Target, N-formylglutamate amidohydrolase from Halanaerobium (possibly one domain of it): MKKEHITLQDVRNKKLDNKAIKIEKNLFKKSDKKINPKKENPFWTAKGDIPILISAPHAVRHCRYGRVKQSDYLTGSIVYLLNELTGCHGISLTKNYGGDPNIDSTCIYKRKIKDICSNNDIKVFLDIHGAAGSKTWDIDFGTNSNINLLGNIKILNILESSFKDFNINKISHDYFAASLKTNVSYFVANELGIPAIQVEINRKYRSPKINPENFNFLLSSISKGIIEFIK
Starting binder, a minibinder of 82 residues: MTDEEREEYNKEKAAAEKRYAEIAGKDVDTSGMSEEEKRYYEDPENLAFSPSSSLLADIIFGDELFDDEEKREILKEALELL

Predicted complex (target, then binder):
């Protein structure tokens, strides 16, 4: 693959802050409307041309243990934009199907992830999540004490270095560990045999209207990491 | 918005914020949760456990996504669910 990562200036020039807000409103903020399950799936997917799958299972409101949980704002939009920027495969929930892929032992979302991985020779999986702005860290990597990396520590090191290249420096590990058997990253690593990282992003990097430059840094850093995975 | 409409919206928004503060996180018992799960519930935006309170949270915490006119429409929907 002869891909080069997009530069920060190219990211700035694409006006992705405005685009992300539009995508979020159109695909991820209409999630509680009923769907006909015979006619549509509660997720968005995009085929890519590199062996990387990026996922946002909490892009919409969802249900955990009988309670609604709020969406991780802009995580679905981030996956959408990473597909465009890098050519990675993408998947995000778009409707509240009444469950939570991180908790449900079987679910339509994880079954679709399995199908994508079977059909496209996926070699790395990132699960994109959001954390509140009150967290003392910028990014948390959940790897289940690196077990979910399946020996491929290089992908973690690449991603951490890529964040630091764009001044996203406060890195945490396993604050949210991705260690439950039902967790999406756990499932991908331990059932599908694909190295997986759960990436929790502080809200200060998911606020494109308020701080578009932080959002540019975020997109640039993950895009660089994705392209470095395949070199 | 007219001045009258803005005043009515501001009163409704203040009531919505008060309502969210009254209901968010009520009856959630975190004592049986892992330390990891407890960390999620430390933040007020994560305490919206119903469709109506999730819409209220969009009004309160959604400045990034929604302008005042959009929030007014969200508020109408939230009040219909309450």
């Amino acid at each position: 693959m002869k891909k080069e990562h997009i530069t920060l200036q190219d990211v700035r020039n694409k006006k992705l802050d405005n685009k992300a807000i539009k995508i979020e409103k159109n695909l991820f903020k209409k999630s509680d409307k009923k769907i006909n399950p015979k006619k549509e799936n509660p997720f968005w997917t995009a085929k890519g041309d590199i062996p990387i799958l990026i996922s946002a299972p909490h892009a919409v409101r969802h249900c955990r243990y009988g309670r609604v949980k709020q969406s991780d704002y802009l995580t679905g939009s981030i996956v959408y934009l990473l597909n465009e920027l890098t050519g990675c495969h993408g998947i995000s929930l778009t409707k509240n199907y009444g469950g939570d892929p991180n908790i449900d032992s079987t679910c339509i979302y994880k079954r679709k992830i399995k199908d994508i991985c079977s059909n496209n020779d996926i070699k790395v999986f990132l699960d994109i999540h959001g954390a509140a702005g009150s967290k003392t860290w910028d990014i948390d990597f959940g790897t289940n004490s690196n077990i979910n990396l399946l020996g491929n520590i290089k992908i973690l090191n690449i991603l951490e270095s890529s964040f630091k290249d764009f001044n996203i420096n406060k890195i945490s590990h396993d604050y949210f560990a991705a260690s439950l058997k039902t967790n999406v990253s756990y499932f991908v690593a331990n059932e599908l045999g694909i190295p997986a990282i759960q990436v929790e992003i502080n809200r200060k990097y998911r606020s494109p209207k308020i701080n578009p430059e932080n959002f540019n840094f975020l997109l640039s850093s993950i895009s660089k990491g994705i392209i470095e995975f395949i070199k | 918005m007219t001045d009258e409409e803005r005043e009515e919206y501001n009163k409704e928004k203040a009531a919505a914020e008060k309502r969210y503060a009254e209901i968010a996180g009520k009856d959630v018992d975190t004592s049986g949760m892992s330390e990891e799960e407890k960390r999620y519930y430390e933040d007020p935006e994560n305490l919206a456990f119903s469709p109506s309170s999730s819409l209220l949270a969009d009004i309160i915490f959604g400045d990034e996504l929604f302008d005042d006119e959009e929030k007014r429409e969200i508020l109408k929907e939230a009040l219909e669910l309450l």

The site on the target is rich in positive charge. One helix offers Ile21, Glu24, Lys25 and Lys29, and another offers Arg203 and Arg206. Strands contribute Arg64, Arg67, Val68 and Lys69, while loops bring Tyr73, Lys135, Phe176, Lys209 and Ile210. The binder meets this surface with its second, third and fourth helices and the loop before the third. Its Asp58 forms salt bridges with the target's Lys29 and Arg61, and its Arg39 hydrogen-bonds to the backbone of Tyr175.

All structures and all effects on binding described here are computed by a structure prediction model, not measured in a laboratory, so whether any of these binders really binds is unknown. Each trial is compared with the baseline, the best design so far.

Binder residue Gly62, on the third helix, makes only slight contact with the target's Tyr73. What does p.Gly62Ile do there? The substitution is predicted to be helpful, and Ile62 joins the baseline. The new side chain packs against the target's Lys29 and Tyr73, probably because it supplies nonpolar surface that glycine lacks. Nearby, binder Glu64 gains a hydrogen bond to Tyr73, though Glu45 loses its salt bridge with Arg203.

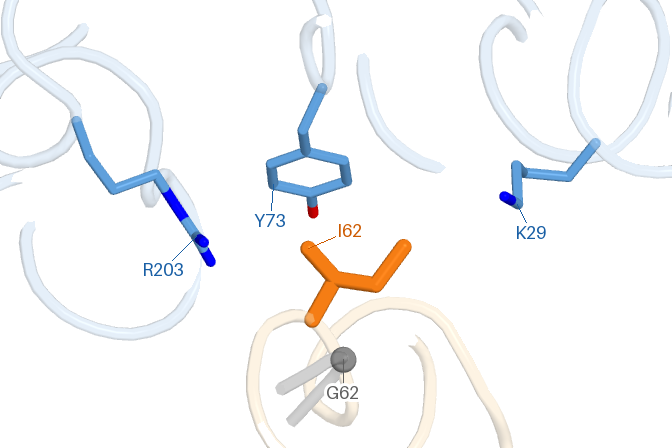
Close-up of p.Gly62Ile, with the old residue in gray, the new side chain in orange and the target's Lys29, Tyr73 and Arg203 in blue. Throughout, dashed lines are the polar contacts of just the one model drawn; the text goes by what most predictions agree on, which may be fewer bonds.

Ile62 now rests against the target's Lys29 and Tyr73. Would a small polar residue, p.Ile62Ser, serve as well? It is predicted to be harmful, so Ile62 stays. Ser62 still packs on Tyr73 but no longer on Lys29, which fits its smaller, more polar side chain. Binder Glu77 also loses a salt bridge with the target's Lys33.

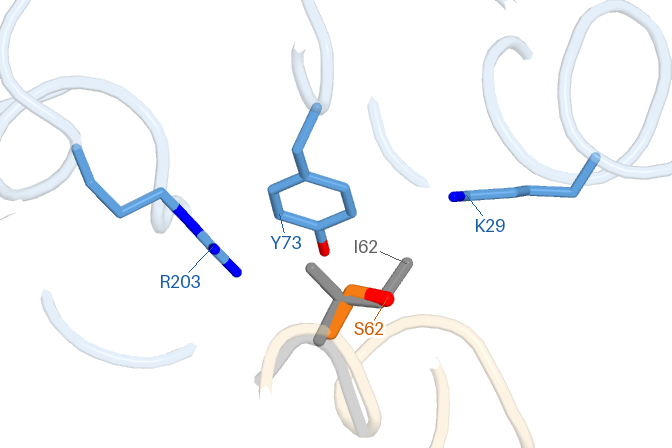
Close-up of p.Ile62Ser with the target's Lys29, Tyr73 and Arg203.

Binder Glu64, on the third helix, packs on the target's Ile21, Tyr73, Ser207 and Lys209. Its side chain also hydrogen-bonds to Tyr73 and to the backbone of Lys209 and Ile210. How much of this matters if p.Glu64Ala trims it away? The substitution is predicted to be severely harmful, and the baseline is unchanged. The model does not place the variant reliably, so its contacts cannot be read. A likely reason is that alanine has no polar group to replace those hydrogen bonds.

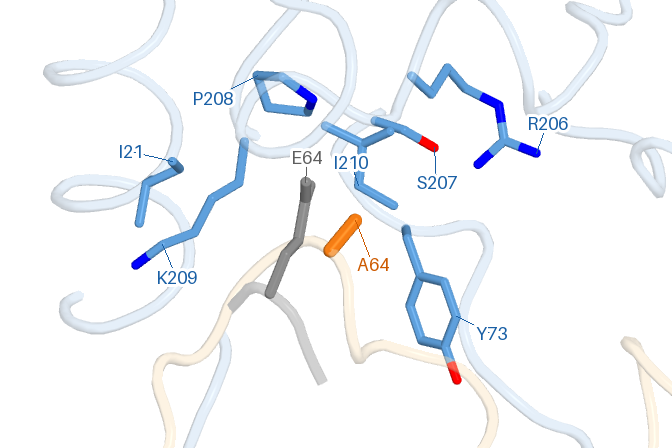
Close-up of p.Glu64Ala with the target's Ile21, Tyr73, Arg206, Ser207, Pro208, Lys209 and Ile210.

Two phenylalanines each gain a hydroxyl in the next trial, p.Phe49Tyr with p.Phe61Tyr. Phe49, in the loop, packs on the target's Arg67 and pairs backbone to backbone with Val68; Phe61, on the third helix, hydrogen-bonds to Arg203 through its own backbone. Does the surface tolerate both? Together they are predicted to be very harmful, and the baseline keeps both phenylalanines. The backbone bonds survive, but Tyr49 no longer packs on Arg67 and the whole pose shifts. Glu64 trades its bond to Tyr73 for a salt bridge with Arg203. The added polarity may be unwelcome, but the trial cannot say at which position.

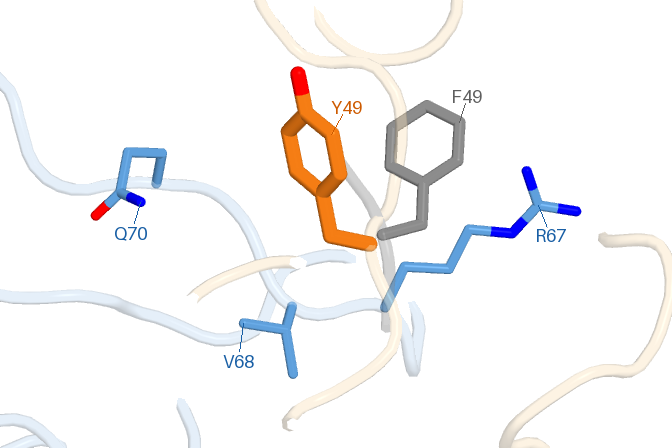
Close-up of p.Phe49Tyr with the target's Arg67, Val68 and Gln70.

Back at Glu64, with its contacts to Tyr73, Ser207, Lys209 and Ile210, what if the charge is reversed by p.Glu64Lys? This substitution is predicted to be severely harmful, and Glu64 remains. No dependable pose emerges to show new contacts. Lysine is long enough to reach out, but its positive charge would probably be repelled by the target's Lys209.

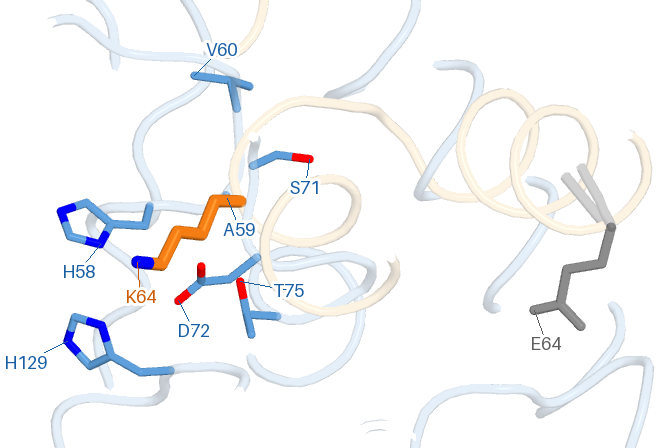
Close-up of p.Glu64Lys, laid onto the earlier design's pose, with the target's His58, Ala59, Val60, Ser71, Asp72, Thr75 and His129.

A subtler test of the same residue is p.Glu64Gln, which keeps the size and the ability to hydrogen-bond but removes the charge. Is that enough to hold Tyr73 and the backbone of Lys209 and Ile210? Even this is predicted to be very harmful, and the baseline stands. The variant's placement is again too uncertain to list contacts. The result suggests that the negative charge itself matters beside so many lysines and arginines.

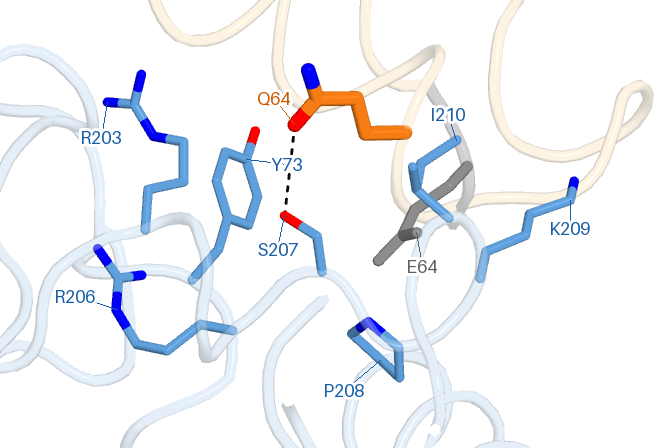
Close-up of p.Glu64Gln with the target's Tyr73, Arg203, Arg206, Ser207, Pro208, Lys209 and Ile210.

Can a second change alter the picture for lysine at this position? Here p.Glu64Lys is joined by p.Glu77Asn, on the fourth helix, where Glu77 forms a salt bridge with the target's Lys33. The pair is predicted to be severely harmful, and neither substitution is kept. With neither new residue reliably placed, the contacts explain little. Both changes remove a negative charge facing a positive target, a plausible cost, but the share due to p.Glu77Asn is unknown.

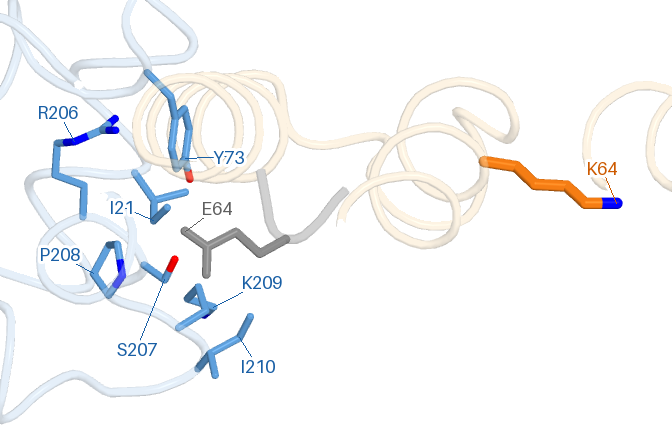
Close-up of p.Glu64Lys, laid onto the earlier design's pose, with the target's Ile21, Tyr73, Arg206, Ser207, Pro208, Lys209 and Ile210.

Now p.Phe49Tyr returns with a different partner, p.Glu37Leu. Phe49 packs on Arg67 and pairs with the backbone of Val68, while Glu37, on the second helix, only grazes the target's Arg64. Does the new company help? The pair is predicted to be very harmful, and the baseline holds. Tyr49 packs on Arg67 but loses the backbone pairing with Val68; Leu37 only grazes Arg64 and Tyr65. Elsewhere, Glu42 gains a salt bridge with Lys135, while Glu36 loses its bond to the backbone of Ala177. Losing a negative charge near Arg64 may contribute, though the two effects cannot be separated.

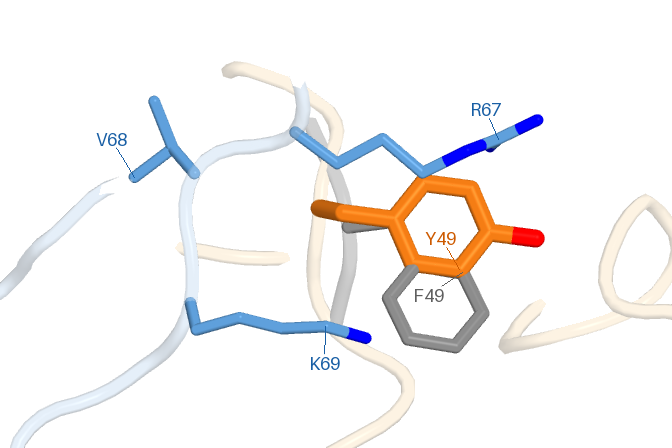
Close-up of p.Phe49Tyr with the target's Arg67, Val68 and Lys69.

Binder Leu65, on the third helix, packs among the target's Ile21, Glu24, Lys25, Lys29 and Tyr73. Would a larger aromatic ring, p.Leu65Phe, fill the space better? It is predicted to be harmful, and Leu65 stays. Phe65 packs only on Glu24 and Tyr73, with a backbone hydrogen bond to Lys25. Neighboring Glu64 gains a salt bridge with Arg203 but loses its bonds to Tyr73 and the backbone of Lys209. The ring is probably too bulky to sit as leucine does.

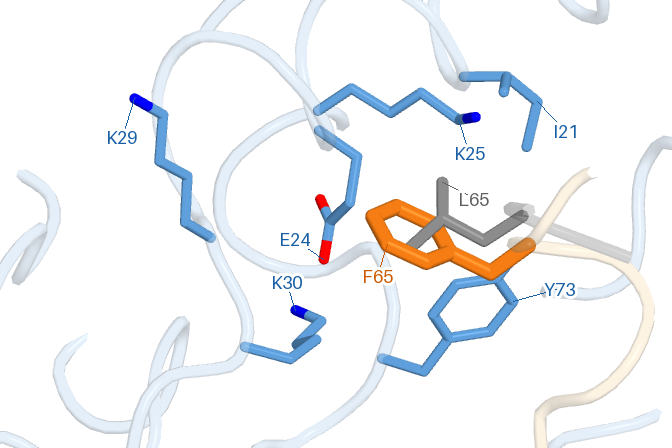
Close-up of p.Leu65Phe with the target's Ile21, Glu24, Lys25, Lys29, Lys30 and Tyr73.

Glu64 also packs on Ile21 and Tyr73, so could a nonpolar side chain, p.Glu64Leu, make up for lost polar contacts? It is predicted to be severely harmful, and the baseline keeps its glutamate. The model offers no trustworthy pose to inspect. Leucine can neither hydrogen-bond through its side chain nor carry charge, which probably outweighs any packing.

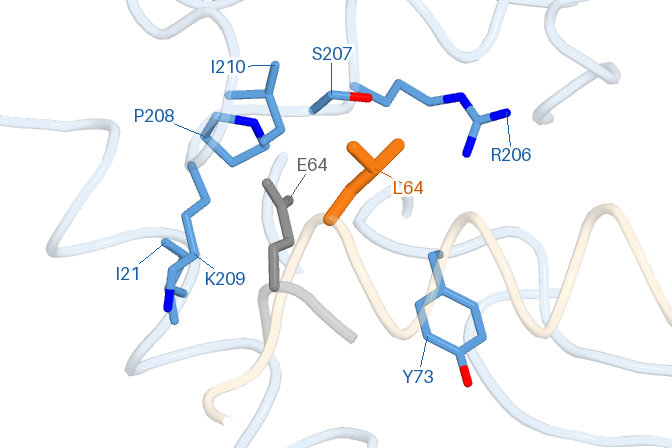
Close-up of p.Glu64Leu with the target's Ile21, Tyr73, Arg206, Ser207, Pro208, Lys209 and Ile210.

What about a still larger ring at position 65? The trial combines p.Leu65Trp with p.Leu55Gln; Leu65 packs on Ile21, Glu24, Lys25, Lys29 and Tyr73, while Leu55 just brushes Arg61. Together they are predicted to be very harmful, and both leucines remain. Trp65 packs on Ile21, Glu24, Tyr73 and Leu74, and Gln55 still only brushes Arg61. Glu45 regains a salt bridge with Arg203, yet Glu64 loses its contacts with Tyr73. Tryptophan's bulk may be what disturbs Glu64, but the pairing leaves this open.

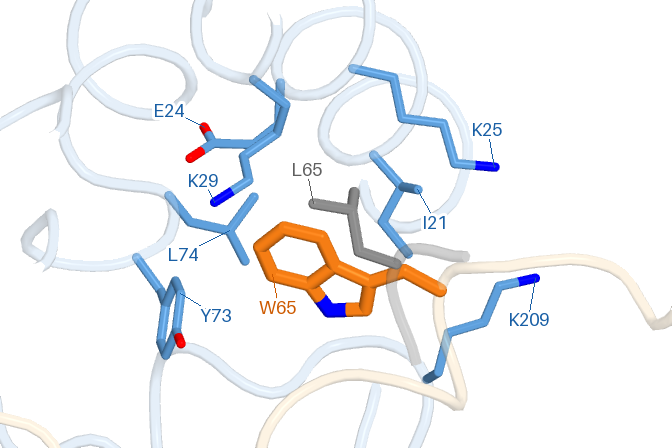
Close-up of p.Leu65Trp with the target's Ile21, Glu24, Lys25, Lys29, Tyr73, Leu74 and Lys209.

On the second helix, binder Glu36 packs on the target's Phe176 and hydrogen-bonds through its side chain to the backbone of Ala177. Does p.Glu36Phe, placing one aromatic ring near another, improve on that? It is predicted to be severely harmful, and Glu36 stays. The variant has no well-defined position at the interface. Phenylalanine's side chain cannot replace the hydrogen bond, a likely part of the cost.

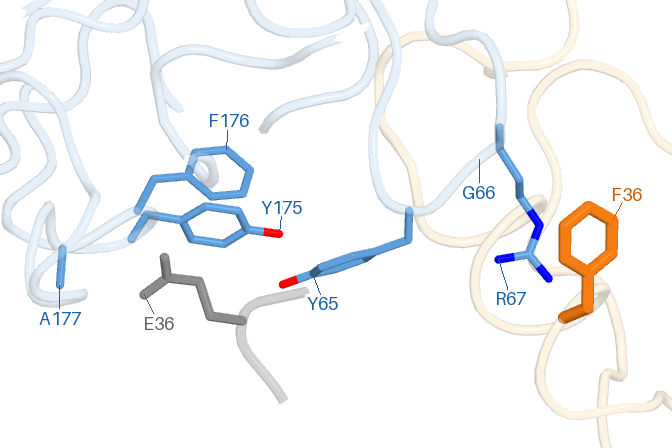
Close-up of p.Glu36Phe, laid onto the earlier design's pose, with the target's Tyr65, Gly66, Arg67, Tyr175, Phe176 and Ala177.

If glutamate serves at 64, would another next door, p.Leu65Glu, add to it? Leu65 currently packs on Ile21, Glu24, Lys25, Lys29 and Tyr73. The substitution is predicted to be very harmful, and the baseline is unchanged. Glu65 packs on Tyr73, Ser207 and Lys209 and bonds to the backbone of Lys209, but Glu64 loses its own bonds to the backbone of Lys209 and Ile210. The new acid seems to compete with Glu64 rather than add to it.

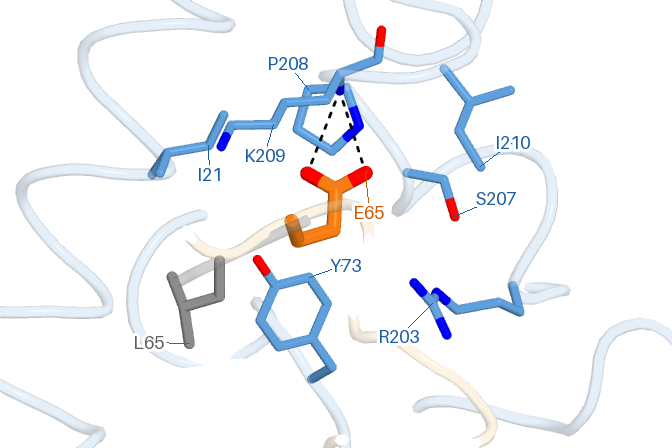
Close-up of p.Leu65Glu with the target's Ile21, Tyr73, Arg203, Ser207, Pro208, Lys209 and Ile210.

Two charged residues change at once in p.Arg39Tyr with p.Glu70Asn. Arg39, on the second helix, packs on Tyr175 and bonds to its backbone; Glu70, on the fourth, forms a salt bridge with Lys25. Can neutral residues stand in? The pair is predicted to be severely harmful, and the baseline retains both charges. Neither replacement is confidently positioned. Asparagine cannot form a salt bridge with Lys25, which may be part of the cost, but the trial does not divide the blame.

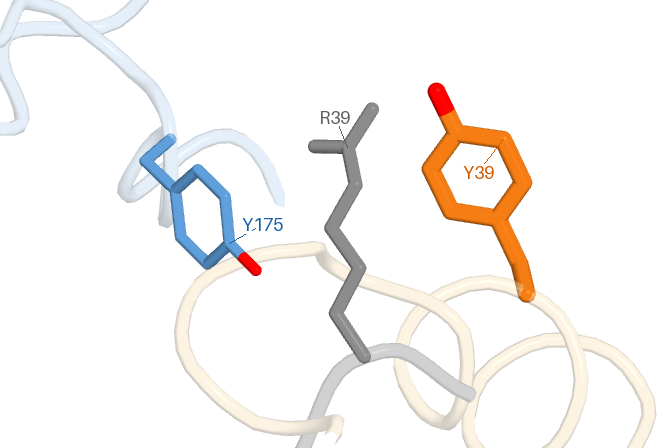
Close-up of p.Arg39Tyr, laid onto the earlier design's pose, with the target's Tyr175.

In the loop before the third helix, p.Glu45Gln comes with p.Ala48Pro. Glu45 packs on the target's Ala132, and Ala48 on Gln70. What do a neutral side chain and a proline do here? Together they are predicted to be helpful, and both enter the baseline. Gln45 hydrogen-bonds to the backbone of Gly130, and Pro48 packs on Arg67. Binder Asp27 gains a salt bridge with Arg67, and Tyr40 moves from Lys69 to Arg64, while Phe49 no longer packs on Arg67. Proline's rigidity may steady the loop, but neither substitution can be credited alone.

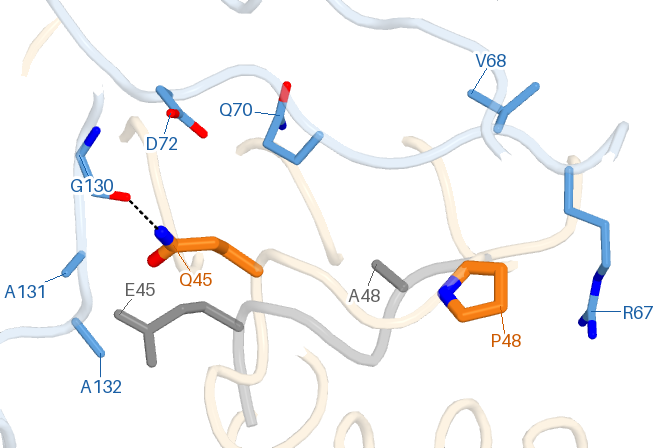
Close-up of p.Glu45Gln and p.Ala48Pro with the target's Arg67, Val68, Gln70, Asp72, Gly130, Ala131 and Ala132.

The best design overall carries p.Gly62Ile, p.Glu45Gln and p.Ala48Pro, and is predicted to be far better than the start.

Final binder: MTDEEREEYNKEKAAAEKRYAEIAGKDVDTSGMSEEEKRYYEDPQNLPFSPSSSLLADIIFIDELFDDEEKREILKEALELL

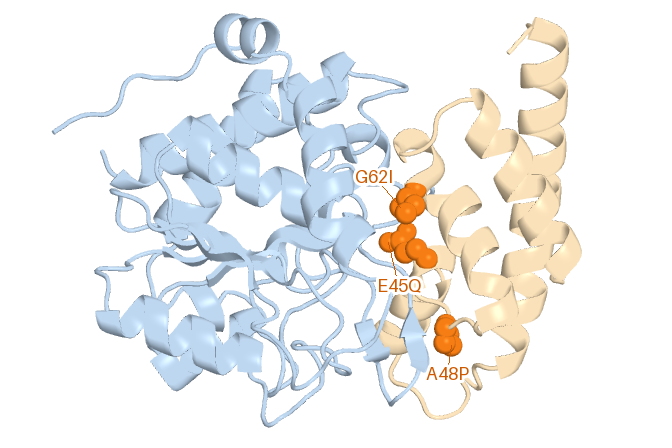
The whole final complex, with the target in pale blue, the binder in pale orange and the side chains that differ from the start as orange spheres.

What does this target want from a binder? The predictions favor, above all, a glutamate at 64, reaching Tyr73 and the backbone of Lys209 and Ile210: alanine, lysine, glutamine and leucine each fail there alone. Beside it, position 62 favors a nonpolar side chain, with isoleucine ahead of both glycine and serine. Position 65 favors leucine; phenylalanine and glutamate are each predicted to be worse, and tryptophan does badly in the one pair that includes it.

On the second helix, Glu36 appears important for Phe176 and Ala177, though only phenylalanine has been tried in its place. Arg39 and Glu70 look worth keeping, but they were changed only together. Phe49 also seems best left alone, since tyrosine appears in two harmful pairs, never by itself. In the loop, glutamine at 45 and proline at 48 are favored as a pair.

The general advice is to keep acids where they meet the target's lysines and arginines, to place compact nonpolar side chains against Lys29 and Tyr73, and to avoid bulky or charged replacements that disturb Glu64.